User: The target is a putative zinc- or iron-chelating domain-containing protein from Desulfobaculum bizertense.

Target sequence: MCAACARRGQCCCEVLPEDIPHCFPLSQADVERIEAATGIPGKGIARQETVPALVQSLERLFPECKDLLQEKVQIGGQHLRLALEDGACVFLGSEGCTLPRDARPVYCRIYPFWVQKGSIMVFDTAPCVQRAGAAGLDKLLSALDMDRKTVRRLFATLLQEWFPER

Starting minibinder: RSARIIRRLRRLLRRYRRRARRYPQFSTAGIDAAEAVVDAQAASGRPFDAFYQVLYEYDPDDRIYIYIYFYFYPAP

Structure prediction before any mutation:
């Protein structure tokens, strides 16, 4: 997602200050991949106070796992997110994400796509989606170098990393 | 503060309604439901902050359904 939007000269990882509490949380597996890629524990990772509205939004995104979200998303009222500098992800470069693809958080790899009840969904907040207008799903997938199989695989990985016992 | 948030949410809904007028593939049912939610929240009179998400679902005939989710919480 970030690479495709940045390739077009736009930053899709910019966050308004009021939206920071709603940035998607990093799983432990995401953190491990980032740290392996940077070689520096904690680099590019920030702690965030977990507000109830974030948990509510995650319950909407994970309806089959909502009974586990309070425990899984936070520790001591806090969760981890990508660090920001001047309202943008610290890993955002001029040509997209500077992390190797395999080190990127799974959410960043699947965005703007999602899966609910077997259907592939699309977040409209992504600038590339807004510019696509009424284009069909397959055209949008192709424009972002994505396909249905990969979306479903990434979503399954995301579920496994957040909810390994289900 | 809540009045400013309500105005922002109503402006968002007007933007989606304009898009639905331009592109007949878009269903307006999700926009109508979202307006009812915003109106009910405004009528409550309680201070609040809000977050929202908008998702599209594409059916096989390329019709686009708009899901607008609001997350209201007490203002600090």
């Amino acid at each position: 997602m970030c690479a495709a939007c940045a390739r077009r000269g736009q930053c899709c990882c910019e966050v308004l200050p009021e939206d920071i509490p709603h940035c998607f949380p990093l799983s432990q597996a995401d953190v491990e991949r980032i740290e392996a890629a940077t070689g520096i524990p904690g680099k590019g990772i920030a702690r965030q106070e977990t507000v109830p509205a974030l948990v509510q939004s995650l319950e909407r995104l994970f309806p089959e796992c909502k009974d586990l979200l309070q425990e899984k998303v936070q520790i001591g009222g806090q969760h981890l997110r990508l660090a920001l500098e001047d309202g943008a992800c610290v890993f955002l470069g001029s040509e997209g994400c500077t992390l190797p693809r395999d080190a990127r958080p799974v959410y960043c790899r699947i965005y703007p796509f999602w899966v609910q009840k077997g259907s592939i969904m699309v977040f409209d907040t992504a600038p590339c989606v807004q510019r696509a207008g009424a284009a069909g799903l397959d055209k949008l997938l192709s424009a972002l170098d994505m396909d249905r199989k990969t979306v479903r695989r990434l979503f399954a990985t995301l579920l496994q990393e957040w909810f390994p016992e289900r | 503060r809540s009045a400013r948030i309500i105005r922002r949410l109503r402006r968002l809904l007007r933007r989606y309604r304009r898009r639905a007028r331009r592109y007949p593939q878009f269903s307006t049912a999700g926009i109508d439901a979202a307006e009812a939610v915003v109106d009910a929240q405004a009528a409550s009179g309680r201070p609040f902050d809000a977050f929202y998400q908008v998702l599209y679902e594409y059916d096989p005939d390329d019709r686009i359904y708009i899901y607008i989710y609001f997350y209201f919480y007490p203002a600090p």

Model: All structures and binding changes here are computed, not measured in the lab.

User: What happens with arginine in place of the binder's Phe51, methionine in place of Val54 and phenylalanine in place of Tyr58?

Model: All lie in the binder's first strand. Phe51 touches target His22, Val54 pairs backbones with target Asp124, and Tyr58 rests on target Val122, Gly136 and Leu137. Computed binding falls sharply. No reliable pose emerges, and no single mutation can be blamed.

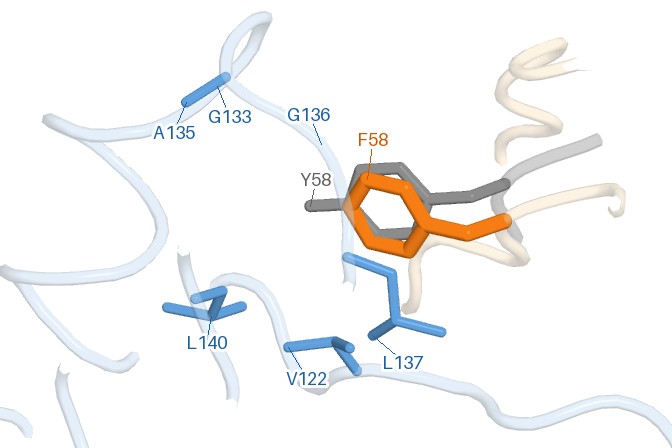
Phenylalanine in place of Tyr58 near target Val122 and Leu137, with the old side chain gray, the new one orange and the target blue. Dashes in these pictures mark polar contacts in a single prediction; a bond that most other predictions lack is treated as absent in the text.

User: What about tryptophan in place of Tyr16?

Model: This helix residue lies against target Asp124 and hydrogen-bonds to it. The mutation is predicted to weaken binding. Tryptophan hardly reaches Asp124, perhaps because its larger ring fits poorly.

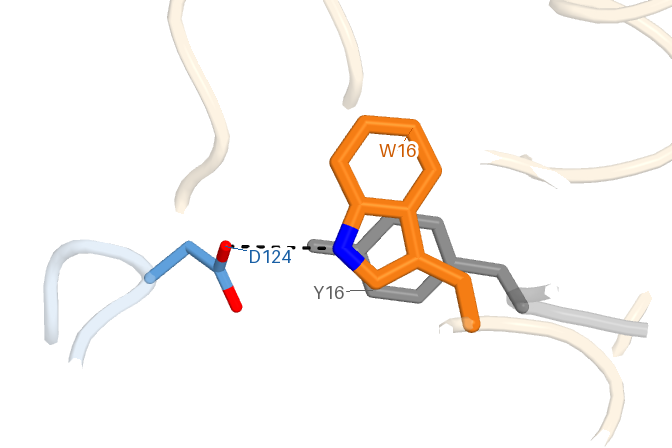
Tryptophan in place of Tyr16, beside target Asp124.

User: And phenylalanine in place of Tyr16?

Model: This removes the hydroxyl that bonds to target Asp124. Computed binding is essentially unchanged. The ring still contacts Asp124, which gains a salt bridge from binder Arg15, so the hydroxyl seems dispensable.

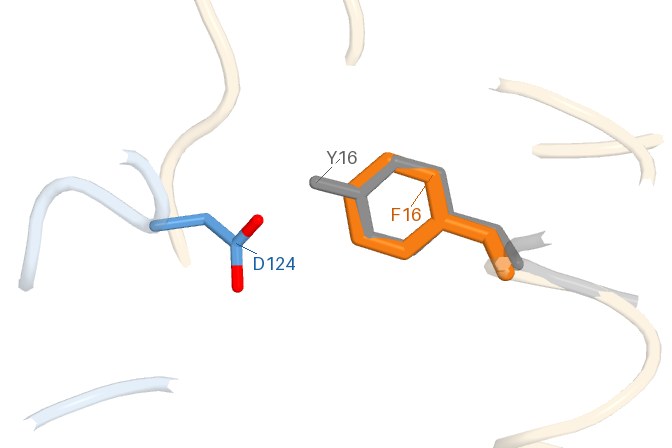
Phenylalanine in place of Tyr16, beside target Asp124.

User: How about leucine in place of both Tyr23 and Phe51, with glutamate in place of Leu55?

Model: Tyr23, in a loop, touches target Ala134, Phe51 meets target His22, and Leu55, in the first strand, sits on target Met121 and Phe123. Predicted binding drops steeply, leaving no dependable pose. A charge against those oily residues could be costly, though the mutations' effects cannot be separated.

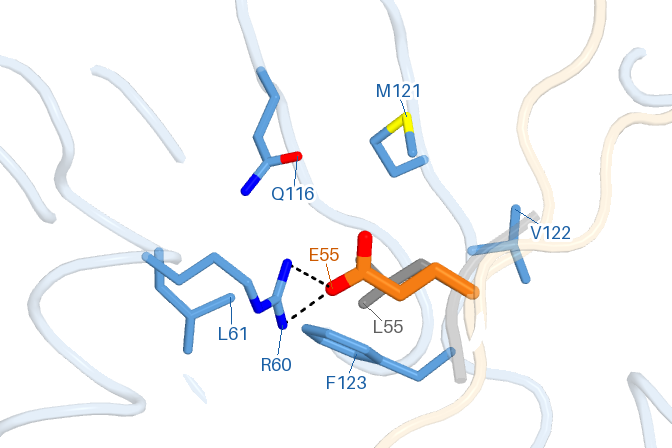
Glutamate in place of Leu55, near target Met121 and Phe123.

User: What of threonine in place of Phe51, phenylalanine in place of Tyr56 and proline in place of Tyr58?

Model: Phe51 contacts target His22, and Tyr58 the target's Leu137 patch. Between them, Tyr56 pairs backbones with target Val122, hydrogen-bonds to Asp124 and touches Val129. Computed binding goes far down. The pose shifts, Thr51 bonds to target Asp19, and the binder's Tyr23 and Phe26 leave target Ala134. Proline may distort the strand, but it is not tested alone.

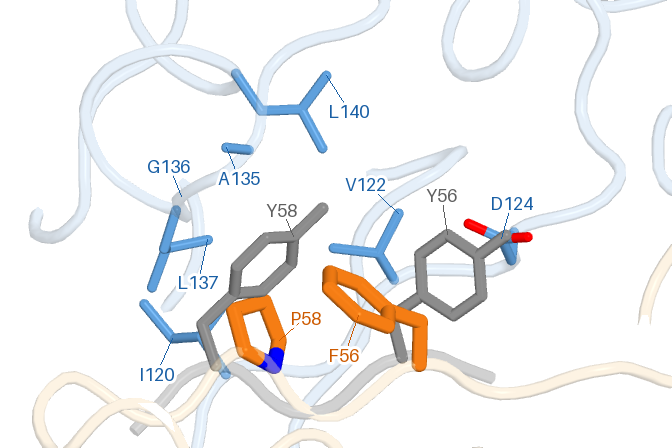
Proline in place of Tyr58 and phenylalanine in place of Tyr56, near target Val122, Asp124 and Leu137.

User: And leucine in place of Gln53, histidine in place of Tyr58 and phenylalanine in place of Tyr71?

Model: Gln53, in the first strand, grazes target Ser57, Leu61 and Phe123. Tyr58 covers target Val122 and Leu137, while Tyr71, in the second strand, lies along target Gln56, Ser57 and Arg60. The trio is predicted to weaken binding greatly. Without a trustworthy pose, the cause stays unclear.

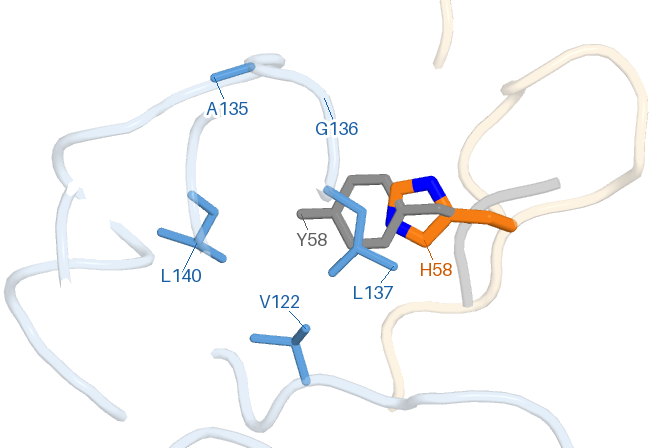
Histidine in place of Tyr58, overlaid on the template's pose near target Val122 and Leu137.

User: What about phenylalanine in place of Tyr23, with glutamate in place of both Tyr69 and Phe72?

Model: Tyr23 touches target Ala134. On the second strand, Tyr69 leans on target Arg60 and Phe72 brushes target Gln56. Computed binding is much weaker. In a shifted pose, Glu69 forms a salt bridge with Arg60, while the other new residues make no lasting contact. One charge pair apparently cannot offset the disruption.

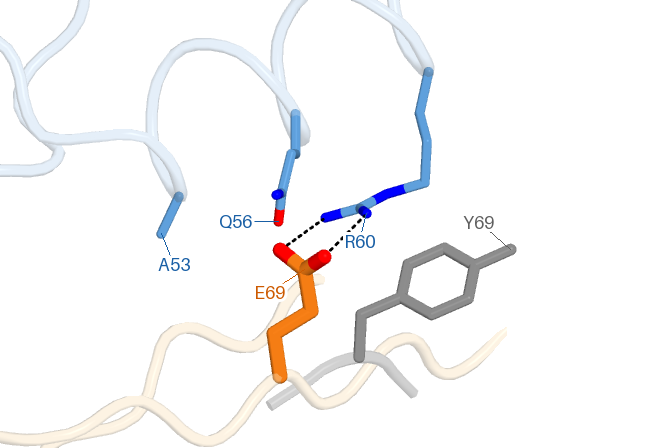
Glutamate in place of Tyr69 near target Gln56 and Arg60, with the old binder overlaid on the new pose.

User: And glutamate in place of Tyr69 alone?

Model: This gives up the ring lying against target Arg60. Computed binding goes down. The salt bridge forms again, suggesting that this arginine is better served by an aromatic face than by an opposite charge.

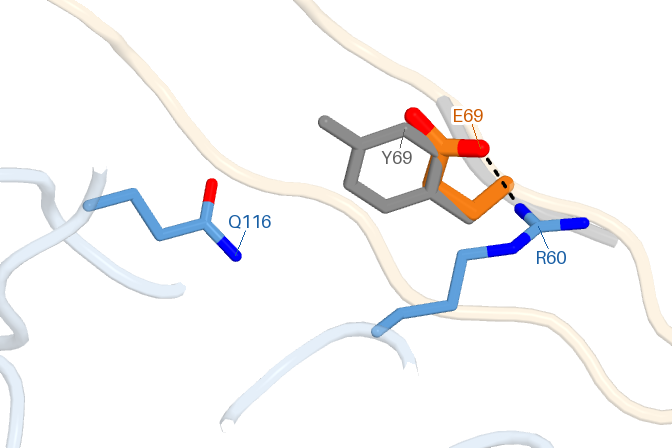
Glutamate in place of Tyr69, near target Arg60 and Gln116.

User: What does leucine in place of Tyr56 do?

Model: Tyr56 bonds to the backbone of target Val122 and contacts Asp124 and Val129. The mutation is predicted to strengthen binding, and this design becomes the template. Leucine keeps the backbone pairing and still touches Asp124, but loses the hydrogen bond to it and the Val129 contact. Binder Gln25 and Tyr58 gain bonds to the backbone of target Ala134 and Gly133, respectively, so a smaller side chain may let that loop settle closer.

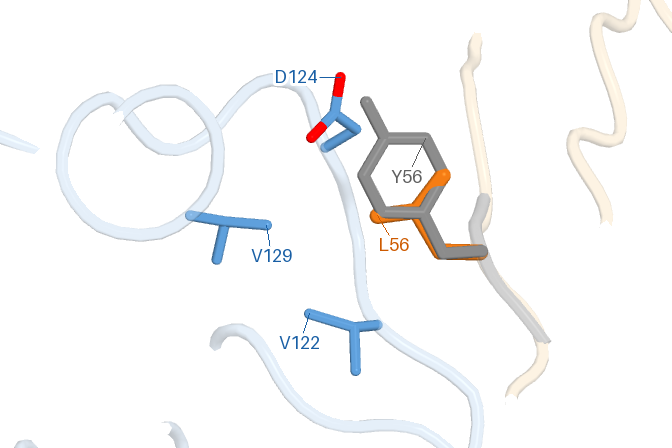
Leucine in place of Tyr56, among target Val122, Asp124 and Val129.

User: How about tyrosine in place of Asp62?

Model: In the template, this second-strand residue touches target Gly136 and hydrogen-bonds to the backbone of Leu137. Predicted binding plunges, and no credible pose remains. A bulky ring may not fit so close to the target's backbone.

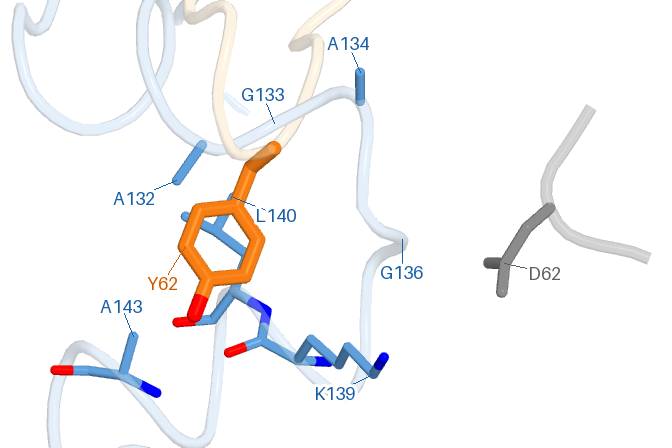
Tyrosine in place of Asp62, overlaid on the template's pose near target Gly136 and Leu140.

User: And isoleucine in place of Arg19?

Model: From the helix, Arg19 forms a salt bridge with target Asp124, bonds to the backbone of Val129 and touches Gln130. Computed binding declines. Only the Gln130 contact survives, so the lost polar bonds are the likely cause.

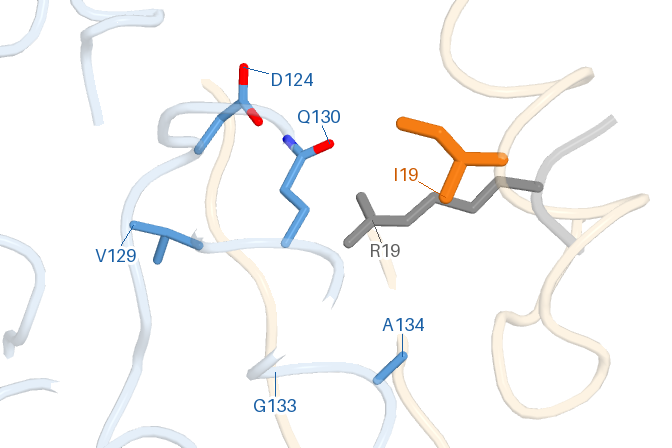
Isoleucine in place of Arg19, near target Asp124, Val129 and Gln130.

User: What about aspartate in place of Tyr58?

Model: Tyr58 now covers target Val122, Gly133, Gly136 and Leu137, and bonds to Gly133's backbone. This is predicted to weaken binding. Aspartate bonds to Leu137's backbone but leaves the other three, probably because it is too short and polar for this hydrophobic patch.

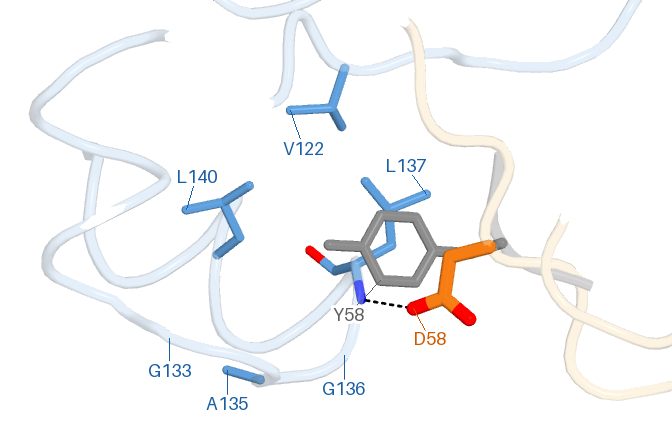
Aspartate in place of Tyr58, near target Val122 and Leu137.

User: And tyrosine in place of Arg15, serine in place of Leu55 and tryptophan in place of Tyr58?

Model: Arg15, in the helix, has no stable target contact. Leu55 sits on target Met121 and Phe123, and Tyr58 on the Leu137 patch. Computed binding falls a long way, with no convincing pose. Serine may be too small or tryptophan too large, but neither is isolated.

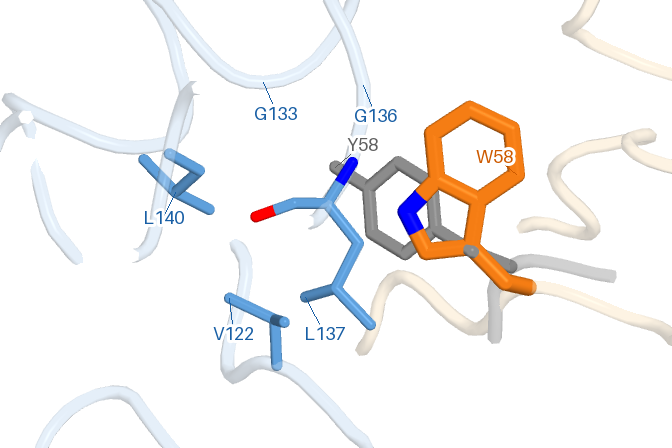
Tryptophan in place of Tyr58, overlaid on the template's pose near target Val122 and Leu137.

User: What of tryptophan in place of Phe51, phenylalanine in place of Tyr58 and glycine in place of Pro60?

Model: Phe51 touches target His22 and Ser57, Tyr58 occupies the Leu137 patch, and Pro60, in a loop, makes no lasting contact. Computed binding goes up, making this the template. Trp51 stays on His22, Gly60 remains free of the target, and Phe58 loses the Gly133 bond but reaches target Leu140. Better hydrophobic packing may help, though credit cannot be divided, and Phe58 also appears in the much weaker first design.

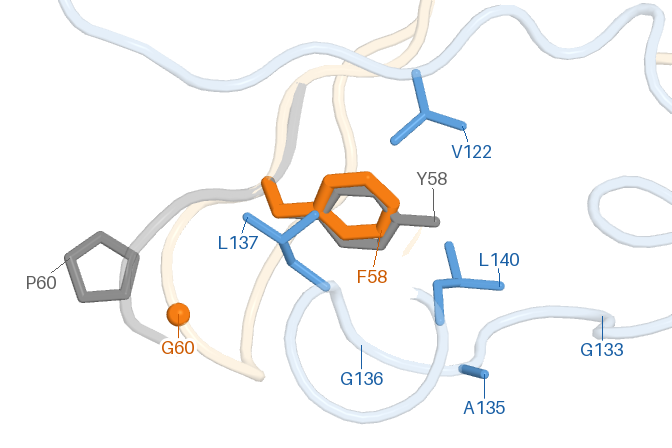
Phenylalanine in place of Tyr58 and glycine in place of Pro60, with target Val122, Leu137 and Leu140.

User: And leucine in place of Tyr23, glycine in place of Asp62 and histidine in place of Tyr67?

Model: Tyr23 rests on target Gly133 and Ala134, Asp62 no longer has a steady contact, and Tyr67, in the second strand, touches target Met121. The set is predicted to weaken binding. His67 keeps its contact and Gly62 makes none, while Leu23 only skims Ala134. Poorer coverage of that target loop is one possible cause.

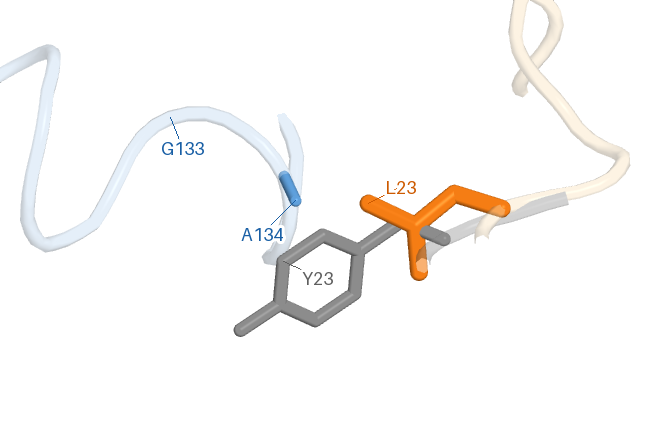
Leucine in place of Tyr23, near target Gly133 and Ala134.

User: Which design is best overall, and what does this target want?

Model: The best predicted binder carries Trp51, Leu56, Phe58 and Gly60: RSARIIRRLRRLLRRYRRRARRYPQFSTAGIDAAEAVVDAQAASGRPFDAWYQVLLEFDGDDRIYIYIYFYFYPAP

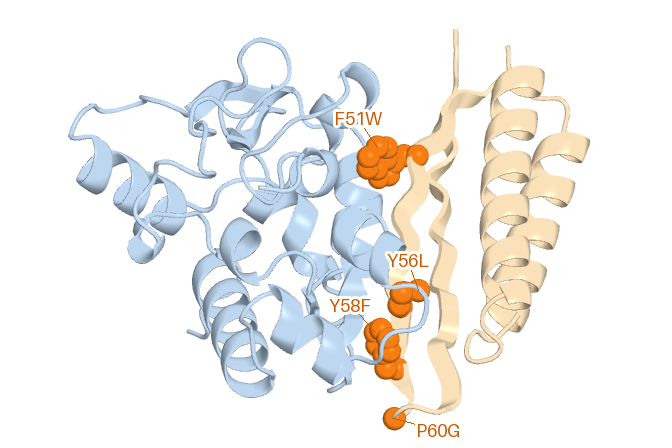
The final complex, with the target pale blue, the binder pale orange and side chains changed from the start as orange spheres.

The predictions favor a binder strand whose positions 54 and 56 pair backbones with target Asp124 and Val122. Leucine is preferred to tyrosine at 56. Around target Asp124, they favor arginine at binder position 19 and tyrosine or phenylalanine at 16. They also favor tyrosine at 69 against target Arg60, and a ring like phenylalanine or tyrosine at 58 over target Val122 and Leu137.

Binder Leu55 on target Met121 and Phe123, Tyr23 on target Ala134 and an aromatic at 51 on target His22 seem worth keeping, though these positions change only in combinations.

The predictions argue against tryptophan at binder position 16, isoleucine at 19, tyrosine at 62, and acidic residues replacing the rings at 58 and 69, even when they gain a polar bond.